Fitting a nanobody to a HicB family antitoxin

The target is a cyanobacterial HicB family antitoxin: MTLIANYVKRYSYLVEYSTEDEAYLARCVELGIVAHGETQEEALAAIKTATKVHLQMLKEDSEPLPEPLSLQRFSGKLNLRMSPEKHREIVLRAKALGVSINYYINSRL

The starting binder is a 115-residue nanobody: QVQLQESGGGLVQAGGSLRLSCAASGSTVSDNNTTWYRQAPGKQREWVATMFSSGAKAYASSVEGRFTLSRDNAKNTVYLQMNSLKPEDTAVYYCNLDTKGGQYWGQGTQVTVSS

Structure prediction before any mutation:
């Protein structure tokens, strides 16, 4: 199984009906691409085909292939940047509830 | 020999619309995949949308909902309808035909969106 085939198999796909487009939409999360179909099955097949073609184009352009989220490791640590006003709000709300800032933020996701 | 000619570019105000055409000769759009790319000065080439031979369509998230592909097999042409244009859509737009015999490119058509 090629690297492209392995990635296509492991990328995250979201399928939903769009009343605006009167069609099913499938999205490849990692690539930020969308495909349409008359059924859920057609939309999913279309996005997988489009994903394969897109990865082939990236490879031909010598660009890195985005790694599937499912194959990445996440530490659970991240740096947040926000407005000073939002920062003050979070501190105040966490203190008012008697919880840590981390706990407060996590409870609101 | 396979040749592609883009047309329909131009200068338009933000919020406006343009329709690009990619007319092919020497090969058919219905049997092949047709892809639109764009490139702004100083930036990497960006994939925009692909019309597959099957009629399936795929779009980059940055243009989804604003750009629409269509195909006229009798005229051997793929169209890109671009609505709600933004200054960041400013670029030279290229079409690519991916055939069994290789890939073919047009010369490009300039799209300029003023704010």
């Amino acid at each position: 199984m090629t690297l492209i085939a392995n990635y296509v198999k492991r990328y995250s796909y979201l399928v939903e009906y769009s009343t605006e487009d009167e069609a099913y939409l499938a999205r490849c999360v990692e690539l930020g691409i969308v495909a349409h179909g008359e059924t859920q099955e057609e939309a999913l097949a279309a996005i997988k085909t489009a994903t394969k073609v897109h990865l082939q184009m990236l490879k031909e352009d010598s660009e890195p292939l985005p790694e599937p989220l499912s194959l990445q490791r996440f530490s659970g640590k991240l740096n947040l940047r926000m407005s000073p006003e939002k920062h003050r709000e979070i501190v105040l709300r966490a203190k008012a509830l008697g919880v840590s800032i981390n706990y407060y933020i996590n409870s609101r996701l | 020999q396979v040749q592609l000619q883009e047309s329909g570019g131009g200068l338009v105000q933000a919020g406006g619309s343009l329709r690009l055409s990619c007319a092919a000769s020497g090969s058919t759009v219905s049997d092949n995949n047709t892809t639109w790319y764009r490139q702004a000065p100083g930036k990497q080439r960006e994939w925009v949308a692909t019309m597959f031979s099957s009629g399936a369509k795929a779009y980059a998230s940055s243009v989804e909902g604003r750009f629409t592909l269509s195909r006229d097999n009798a005229k051997n042409t793929v169209y890109l309808q671009m609505n709600s244009l933004k200054p960041e859509d400013t670029a030279v737009y290229y079409c690519n035909l991916d055939t069994k015999g290789g890939q073919y490119w047009g010369q490009g058509t300039q799209v300029t969106v003023s704010s």

The site has two parts. The target's strands contribute L25, R27 and the run from G32 to H36, while a helical stretch contributes A46, T49, A50, V53, H54, M57, E60 and D61, followed by E63 in a loop. Numbering is sequential along each chain and follows no antibody scheme.

Every structure and binding outcome here is computed, so however plausible, none is a measurement. Each round changes the working design, the best sequence so far. At first that is the starting nanobody, which has no reliable modelled position on the target.

Round 1 makes A58M and Y59L in the binder's CDR2, where neither old residue has contacts that can be trusted. In which direction does binding move, if any?

Prediction: Downward. The variant has no reliable position either, so contacts cannot explain the decline. Both changes are dropped.

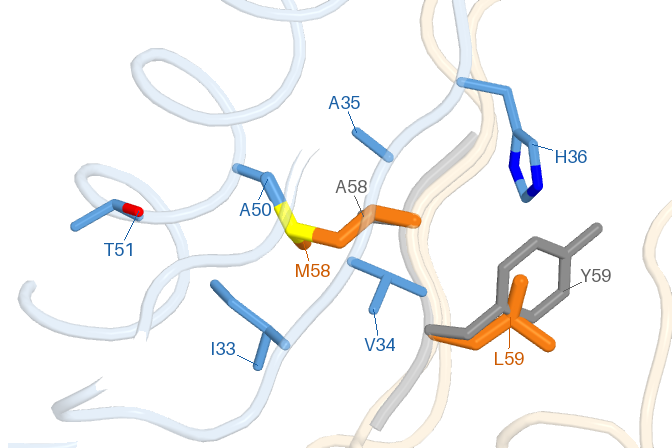
A58M and Y59L near target I33 to H36, with old side chains in gray, new ones in orange and target residues in blue. These views use one predicted model apiece and draw its polar contacts as dashes; the discussion ignores those that don't recur across predictions.

Round 2 makes Y59E alone, replacing that same tyrosine with an acidic side chain. Does this strengthen or weaken binding?

Prediction: It strengthens binding. The nanobody now takes up a defined position, with E59 lying against target V34 and their backbones hydrogen-bonded, as neighbouring strands are in a sheet. Tyrosine has the same backbone groups, so glutamate's advantage may be indirect, perhaps a better match to the surroundings of this strand. Y59E enters the working design.

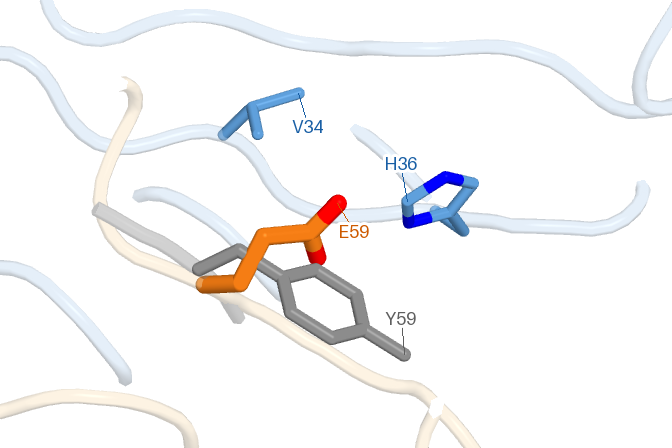
Y59E beside target V34 and H36.

Round 3 makes A58Y, putting an aromatic ring where the binder's alanine rests against target A35. What happens to complex formation?

Prediction: It is strongly disfavoured. The nanobody loses its defined position, possibly because the space beside target A35 is matched to a methyl group. Alanine stays.

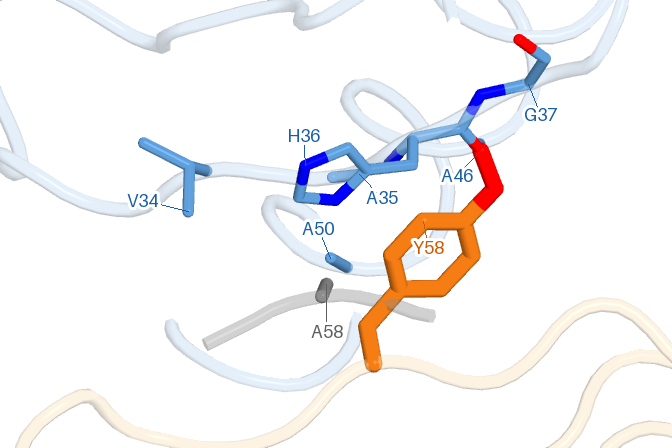
A58Y with target V34 to G37, A46 and A50.

Round 4 combines F52M and A58S in CDR2. The binder's F52 lies against target T49 and A50 on the helix, and its A58 meets target A35. Is the pair a gain or a loss for binding?

Prediction: A large loss, with no dependable model of the complex. Methionine gives up a flat ring and serine puts a hydroxyl at a nonpolar contact. Either could be responsible, and neither is kept.

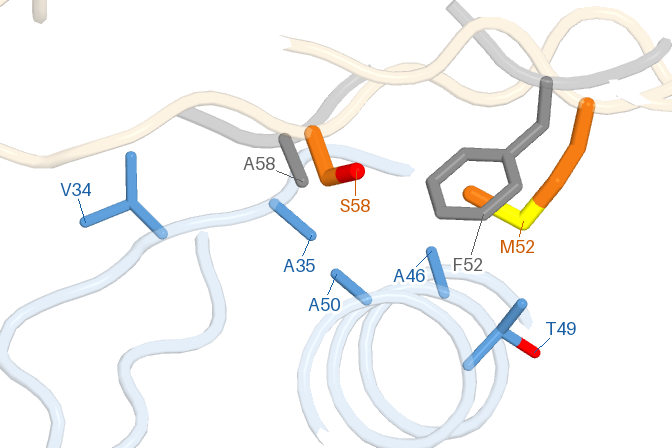
F52M and A58S with target V34, A35, A46, T49 and A50.

Round 5 makes A58I and E59L, placing larger hydrophobic surfaces where the binder meets target A35 and V34, respectively. How does this variant bind compared with the working design?

Prediction: Much more weakly, and its placement is uncertain. Crowding at 58 and the loss of glutamate are both plausible causes, which this round cannot separate. The pair is set aside.

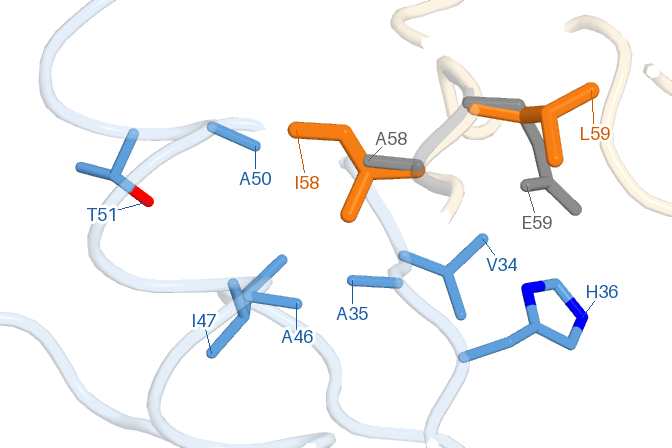
A58I and E59L laid onto the earlier design's pose, near target V34 to H36, A46 and A50.

Round 6 makes A58G, removing the methyl group from the residue that touches target A35. Which way does binding go?

Prediction: Sharply downward, with no settled complex. Making room is evidently not enough. The methyl may supply useful packing, and glycine may also loosen a backbone that has to line up with the target's strand. A58 is retained.

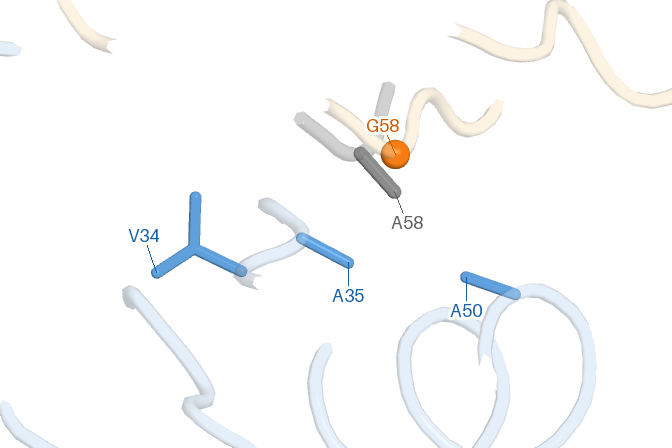
A58G with target V34, A35 and A50.

Round 7 makes E59V at the residue that contacts target V34 and pairs with its backbone. Is binding strengthened or weakened?

Prediction: Weakened, and the nanobody can no longer be placed reliably. Valine generally suits strands, so the result suggests that glutamate offers something beyond a backbone in the proper shape. E59 stays.

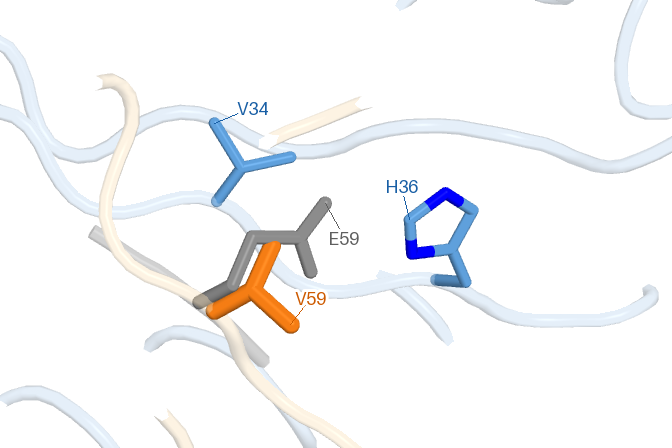
E59V next to target V34 and H36.

Round 8 makes F52E and E59F, exchanging the ring that lies on target T49 and A50 with the acid that lies on target V34. How does complex formation respond?

Prediction: It is disfavoured, and no clear arrangement emerges. A charge against the helix could be costly to bury, and the binder also loses E59, but the two effects cannot be told apart. The exchange is discarded.

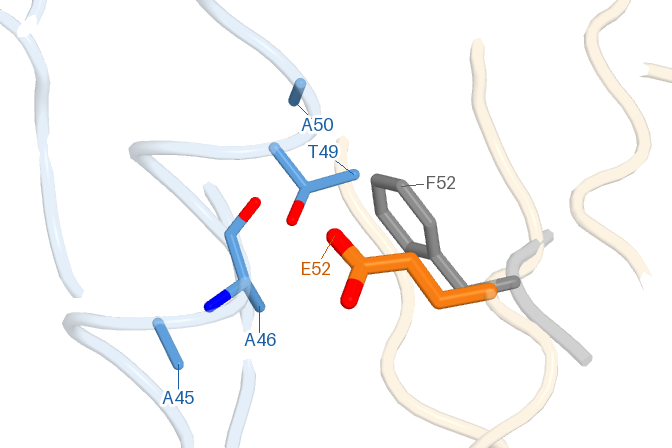
F52E with target A45, A46, T49 and A50.

Round 9 makes S30R in CDR1, where the serine has no persistent contact with the target. Would this be a gain or a loss?

Prediction: Neither one. Arginine finds no lasting partner despite its length and charge, probably because the position lies outside the interface. The working design keeps S30.

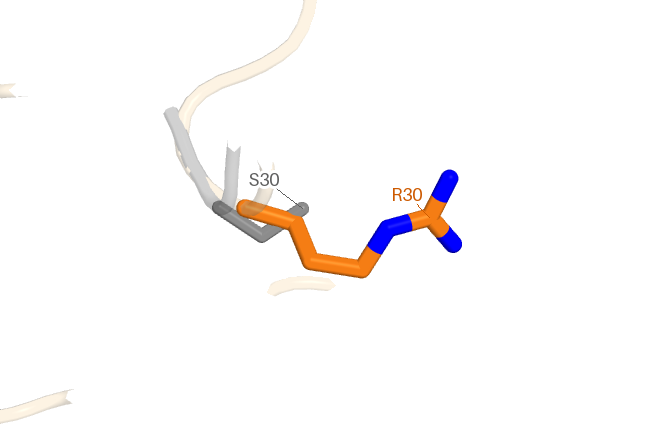
S30R, with no target residue near enough to draw.

Round 10 pairs A56R with A58M in CDR2. The binder's A56 only grazes target H36 and A46, while its A58 sits against target A35. How does binding compare with that of the working design?

Prediction: It is far weaker, with no trustworthy placement. Two long side chains may be too much for the region where the target's strand meets its helix, though neither is tested alone. Both alanines remain.

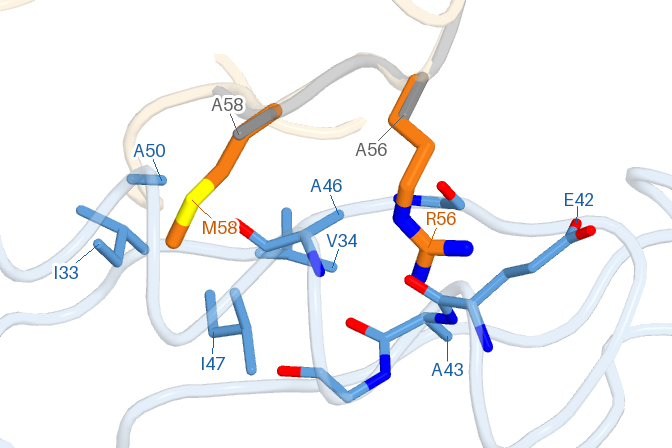
A56R and A58M laid onto the earlier design's pose, with target residues including V34, H36, E42, A46 and A50.

Round 11 makes A58F, offering target A35 a nonpolar ring in place of a methyl group. In which direction does binding shift?

Prediction: Steeply downward, and the defined complex is lost. Phenylalanine fares like tyrosine, which points to the bulk of the ring more than to tyrosine's hydroxyl. The change is dropped.

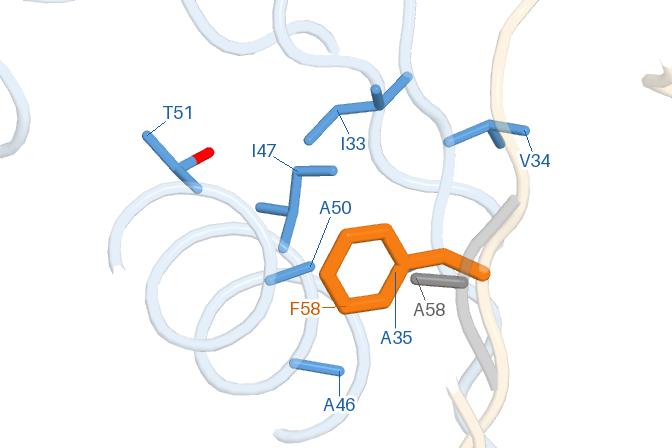
A58F overlaid on the earlier design's pose, near target I33 to A35, A46, I47 and A50.

Round 12 makes K57N in CDR2, where the lysine's backbone hydrogen-bonds to the backbone of target H36. Does it strengthen or weaken binding?

Prediction: It weakens binding and leaves the nanobody's position unresolved. Asparagine could in principle make the same backbone bond, so that contact does not explain the result. K57 stays.

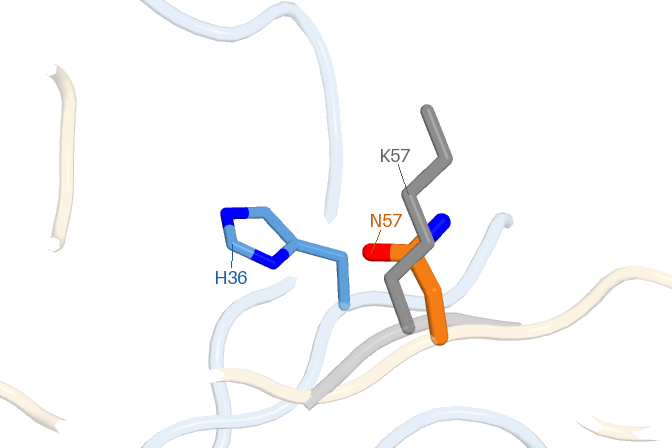
K57N beside target H36.

Round 13 makes K57S and E59D, shortening the binder residues that pair with the backbones of target H36 and V34. What is the effect on complex formation?

Prediction: It is heavily disfavoured, with no reliable structure to inspect. A negative charge at 59 is not sufficient in this combination, although the damage could come from either change. Neither is carried forward.

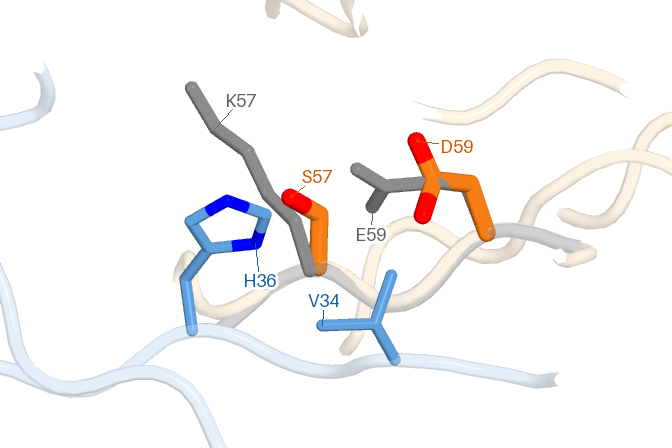
K57S and E59D laid onto the earlier design's pose, with target V34 and H36.

Round 14 makes K57L, putting a branched, uncharged side chain on the residue paired with target H36. Is that a gain or a loss?

Prediction: A large loss, without a well-defined complex. Polar and hydrophobic replacements have now both fallen short. Lysine's charge or flexible reach may matter, but its backbone contact does not reveal which. Lysine is kept.

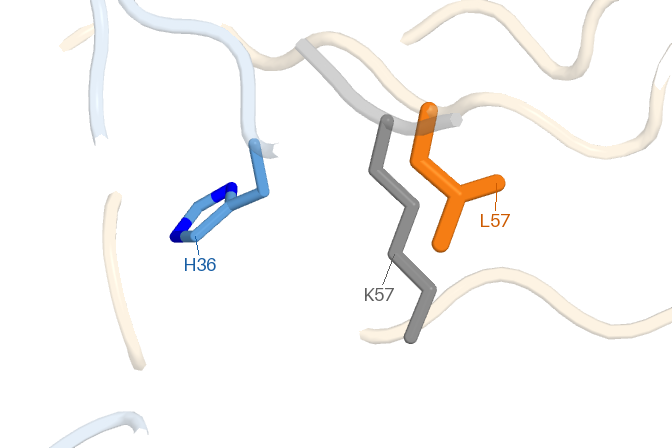
K57L beside target H36.

Round 15 makes E59G, removing the side chain from the binder residue that lies along target V34. How does the variant bind relative to the working design?

Prediction: More weakly, and with no clear position. Glycine keeps the groups needed for strand pairing, but it probably sacrifices packing and makes the segment more mobile. E59 remains.

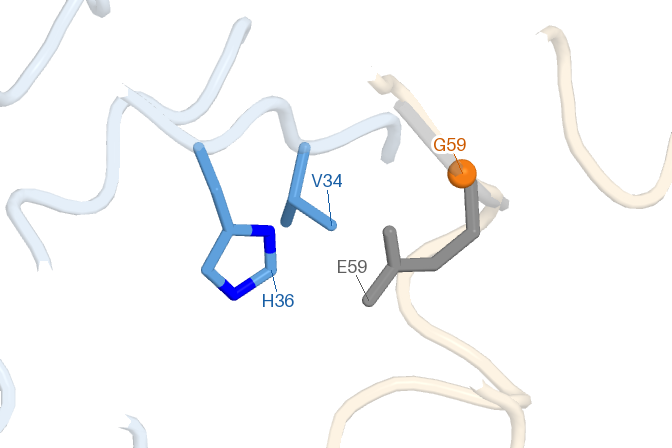
E59G with target V34 and H36.

Round 16 makes A58I by itself at the contact with target A35. Does binding move up, down or not at all?

Prediction: Down. The placement is again uncertain, consistent with a space too tight for isoleucine. The decline is smaller than in round 5, suggesting that E59L added to the loss there. The working design is unchanged.

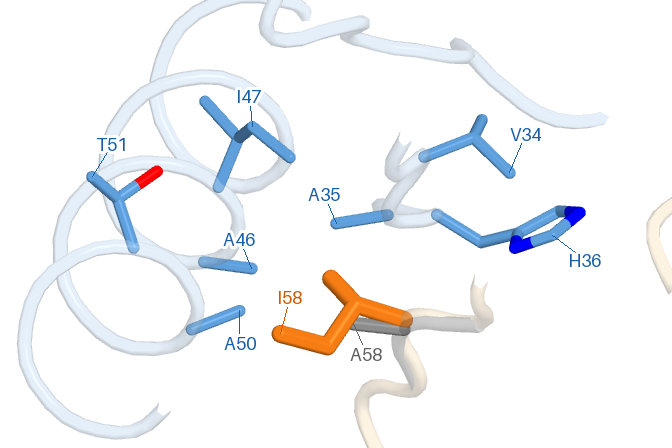
A58I overlaid on the earlier design's pose, near target V34 to H36, A46, I47 and A50.

Round 17 makes F52Q and S54T in CDR2. The binder's F52 rests on target T49 and A50, while its S54 has no lasting target contact. Does the pair strengthen or weaken binding?

Prediction: It strengthens binding greatly. Q52 lies against target A46 and T49 and hydrogen-bonds to the backbone of that alanine. T54 still has no steady partner, but elsewhere the binder's E59 gains a hydrogen bond to target H36. Glutamine's neutral amide may suit this helix because a small residue like alanine leaves the backbone accessible. The contacts point toward Q52, yet T54 could help shape the loop, so the credit belongs to the pair. Both join the working design.

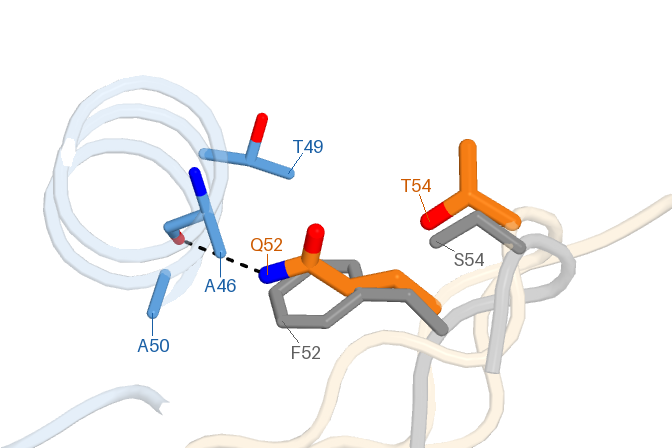
F52Q and S54T with target A46, T49 and A50.

Round 18 makes A58V in this updated design, adding two methyl groups to the side chain facing target A35. What happens to complex formation?

Prediction: It is strongly disfavoured, and the nanobody loses its clear placement. Even a modest, branched enlargement appears to be more than this spot accommodates. A58 stays.

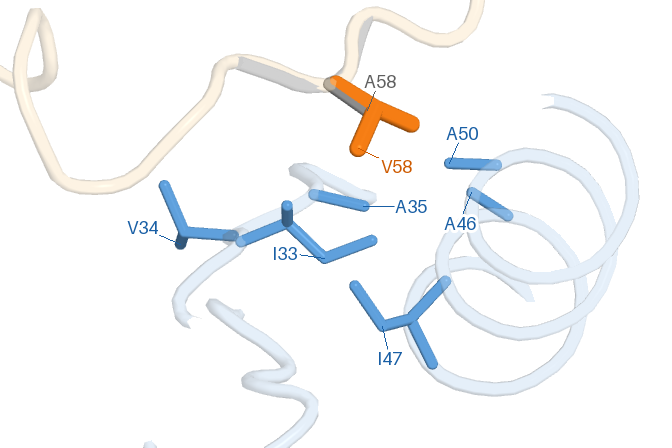
A58V laid onto the earlier design's pose, near target I33 to A35, A46, I47 and A50.

Round 19 makes T50M in CDR2, where the threonine only brushes target V53. Would this be a gain or a loss for binding?

Prediction: A large gain. The binder's M50 settles against target A50 and V53, and its framework residue R45 picks up a contact with target D61. The longer, flexible methionine probably fills a nonpolar gap that threonine could scarcely reach. T50M is kept.

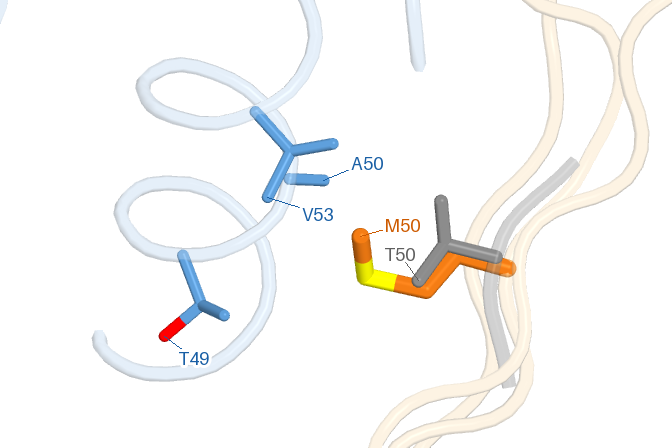
T50M with target T49, A50 and V53.

The best design overall carries T50M, F52Q, S54T and Y59E. It has a confidently modelled interface and is predicted to bind far better than the start.

Its sequence is: QVQLQESGGGLVQAGGSLRLSCAASGSTVSDNNTTWYRQAPGKQREWVAMMQSTGAKAEASSVEGRFTLSRDNAKNTVYLQMNSLKPEDTAVYYCNLDTKGGQYWGQGTQVTVSS

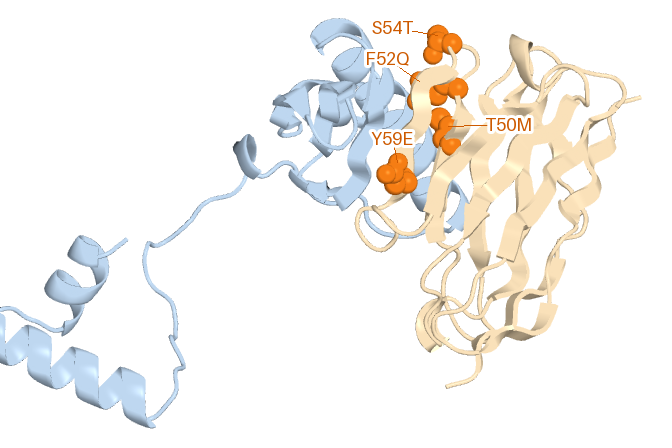
The whole final complex, with the target in pale blue, the binder in pale orange and side chains that differ from the start as orange spheres.

The predictions favour a binder that pairs with the target's strand while covering the neighbouring helix. Binder K57, E59 and S61 make backbone hydrogen bonds to target H36, V34 and G32, respectively, but side chains still matter along this stretch. Lysine is preferred at 57, for reasons the contacts leave open, and glutamate at 59, where it also bonds to target H36. At 58, alanine appears to be just the size for target A35.

Against the helix, the favoured choices are a long nonpolar methionine at binder position 50 and a hydrogen-bonding glutamine at 52, the latter tested only alongside T54. The framework supplies the rest of the modelled interface, though no round tests it. Binder W47 lies against target I33, A50, H54 and M57, and binder Y37 adds another ring against that methionine. Among the polar contacts, binder R45 forms salt bridges with target E60 and D61, binder E64 forms one with target R27, and binder Q44 hydrogen-bonds to target E63.

The predictions argue against enlarging or removing the binder's methyl at 58 and against the replacements tried for K57 and E59, and they show no benefit from arginine at 30. They favour keeping that closely fitted strand intact and adding contact where the binder faces the helix.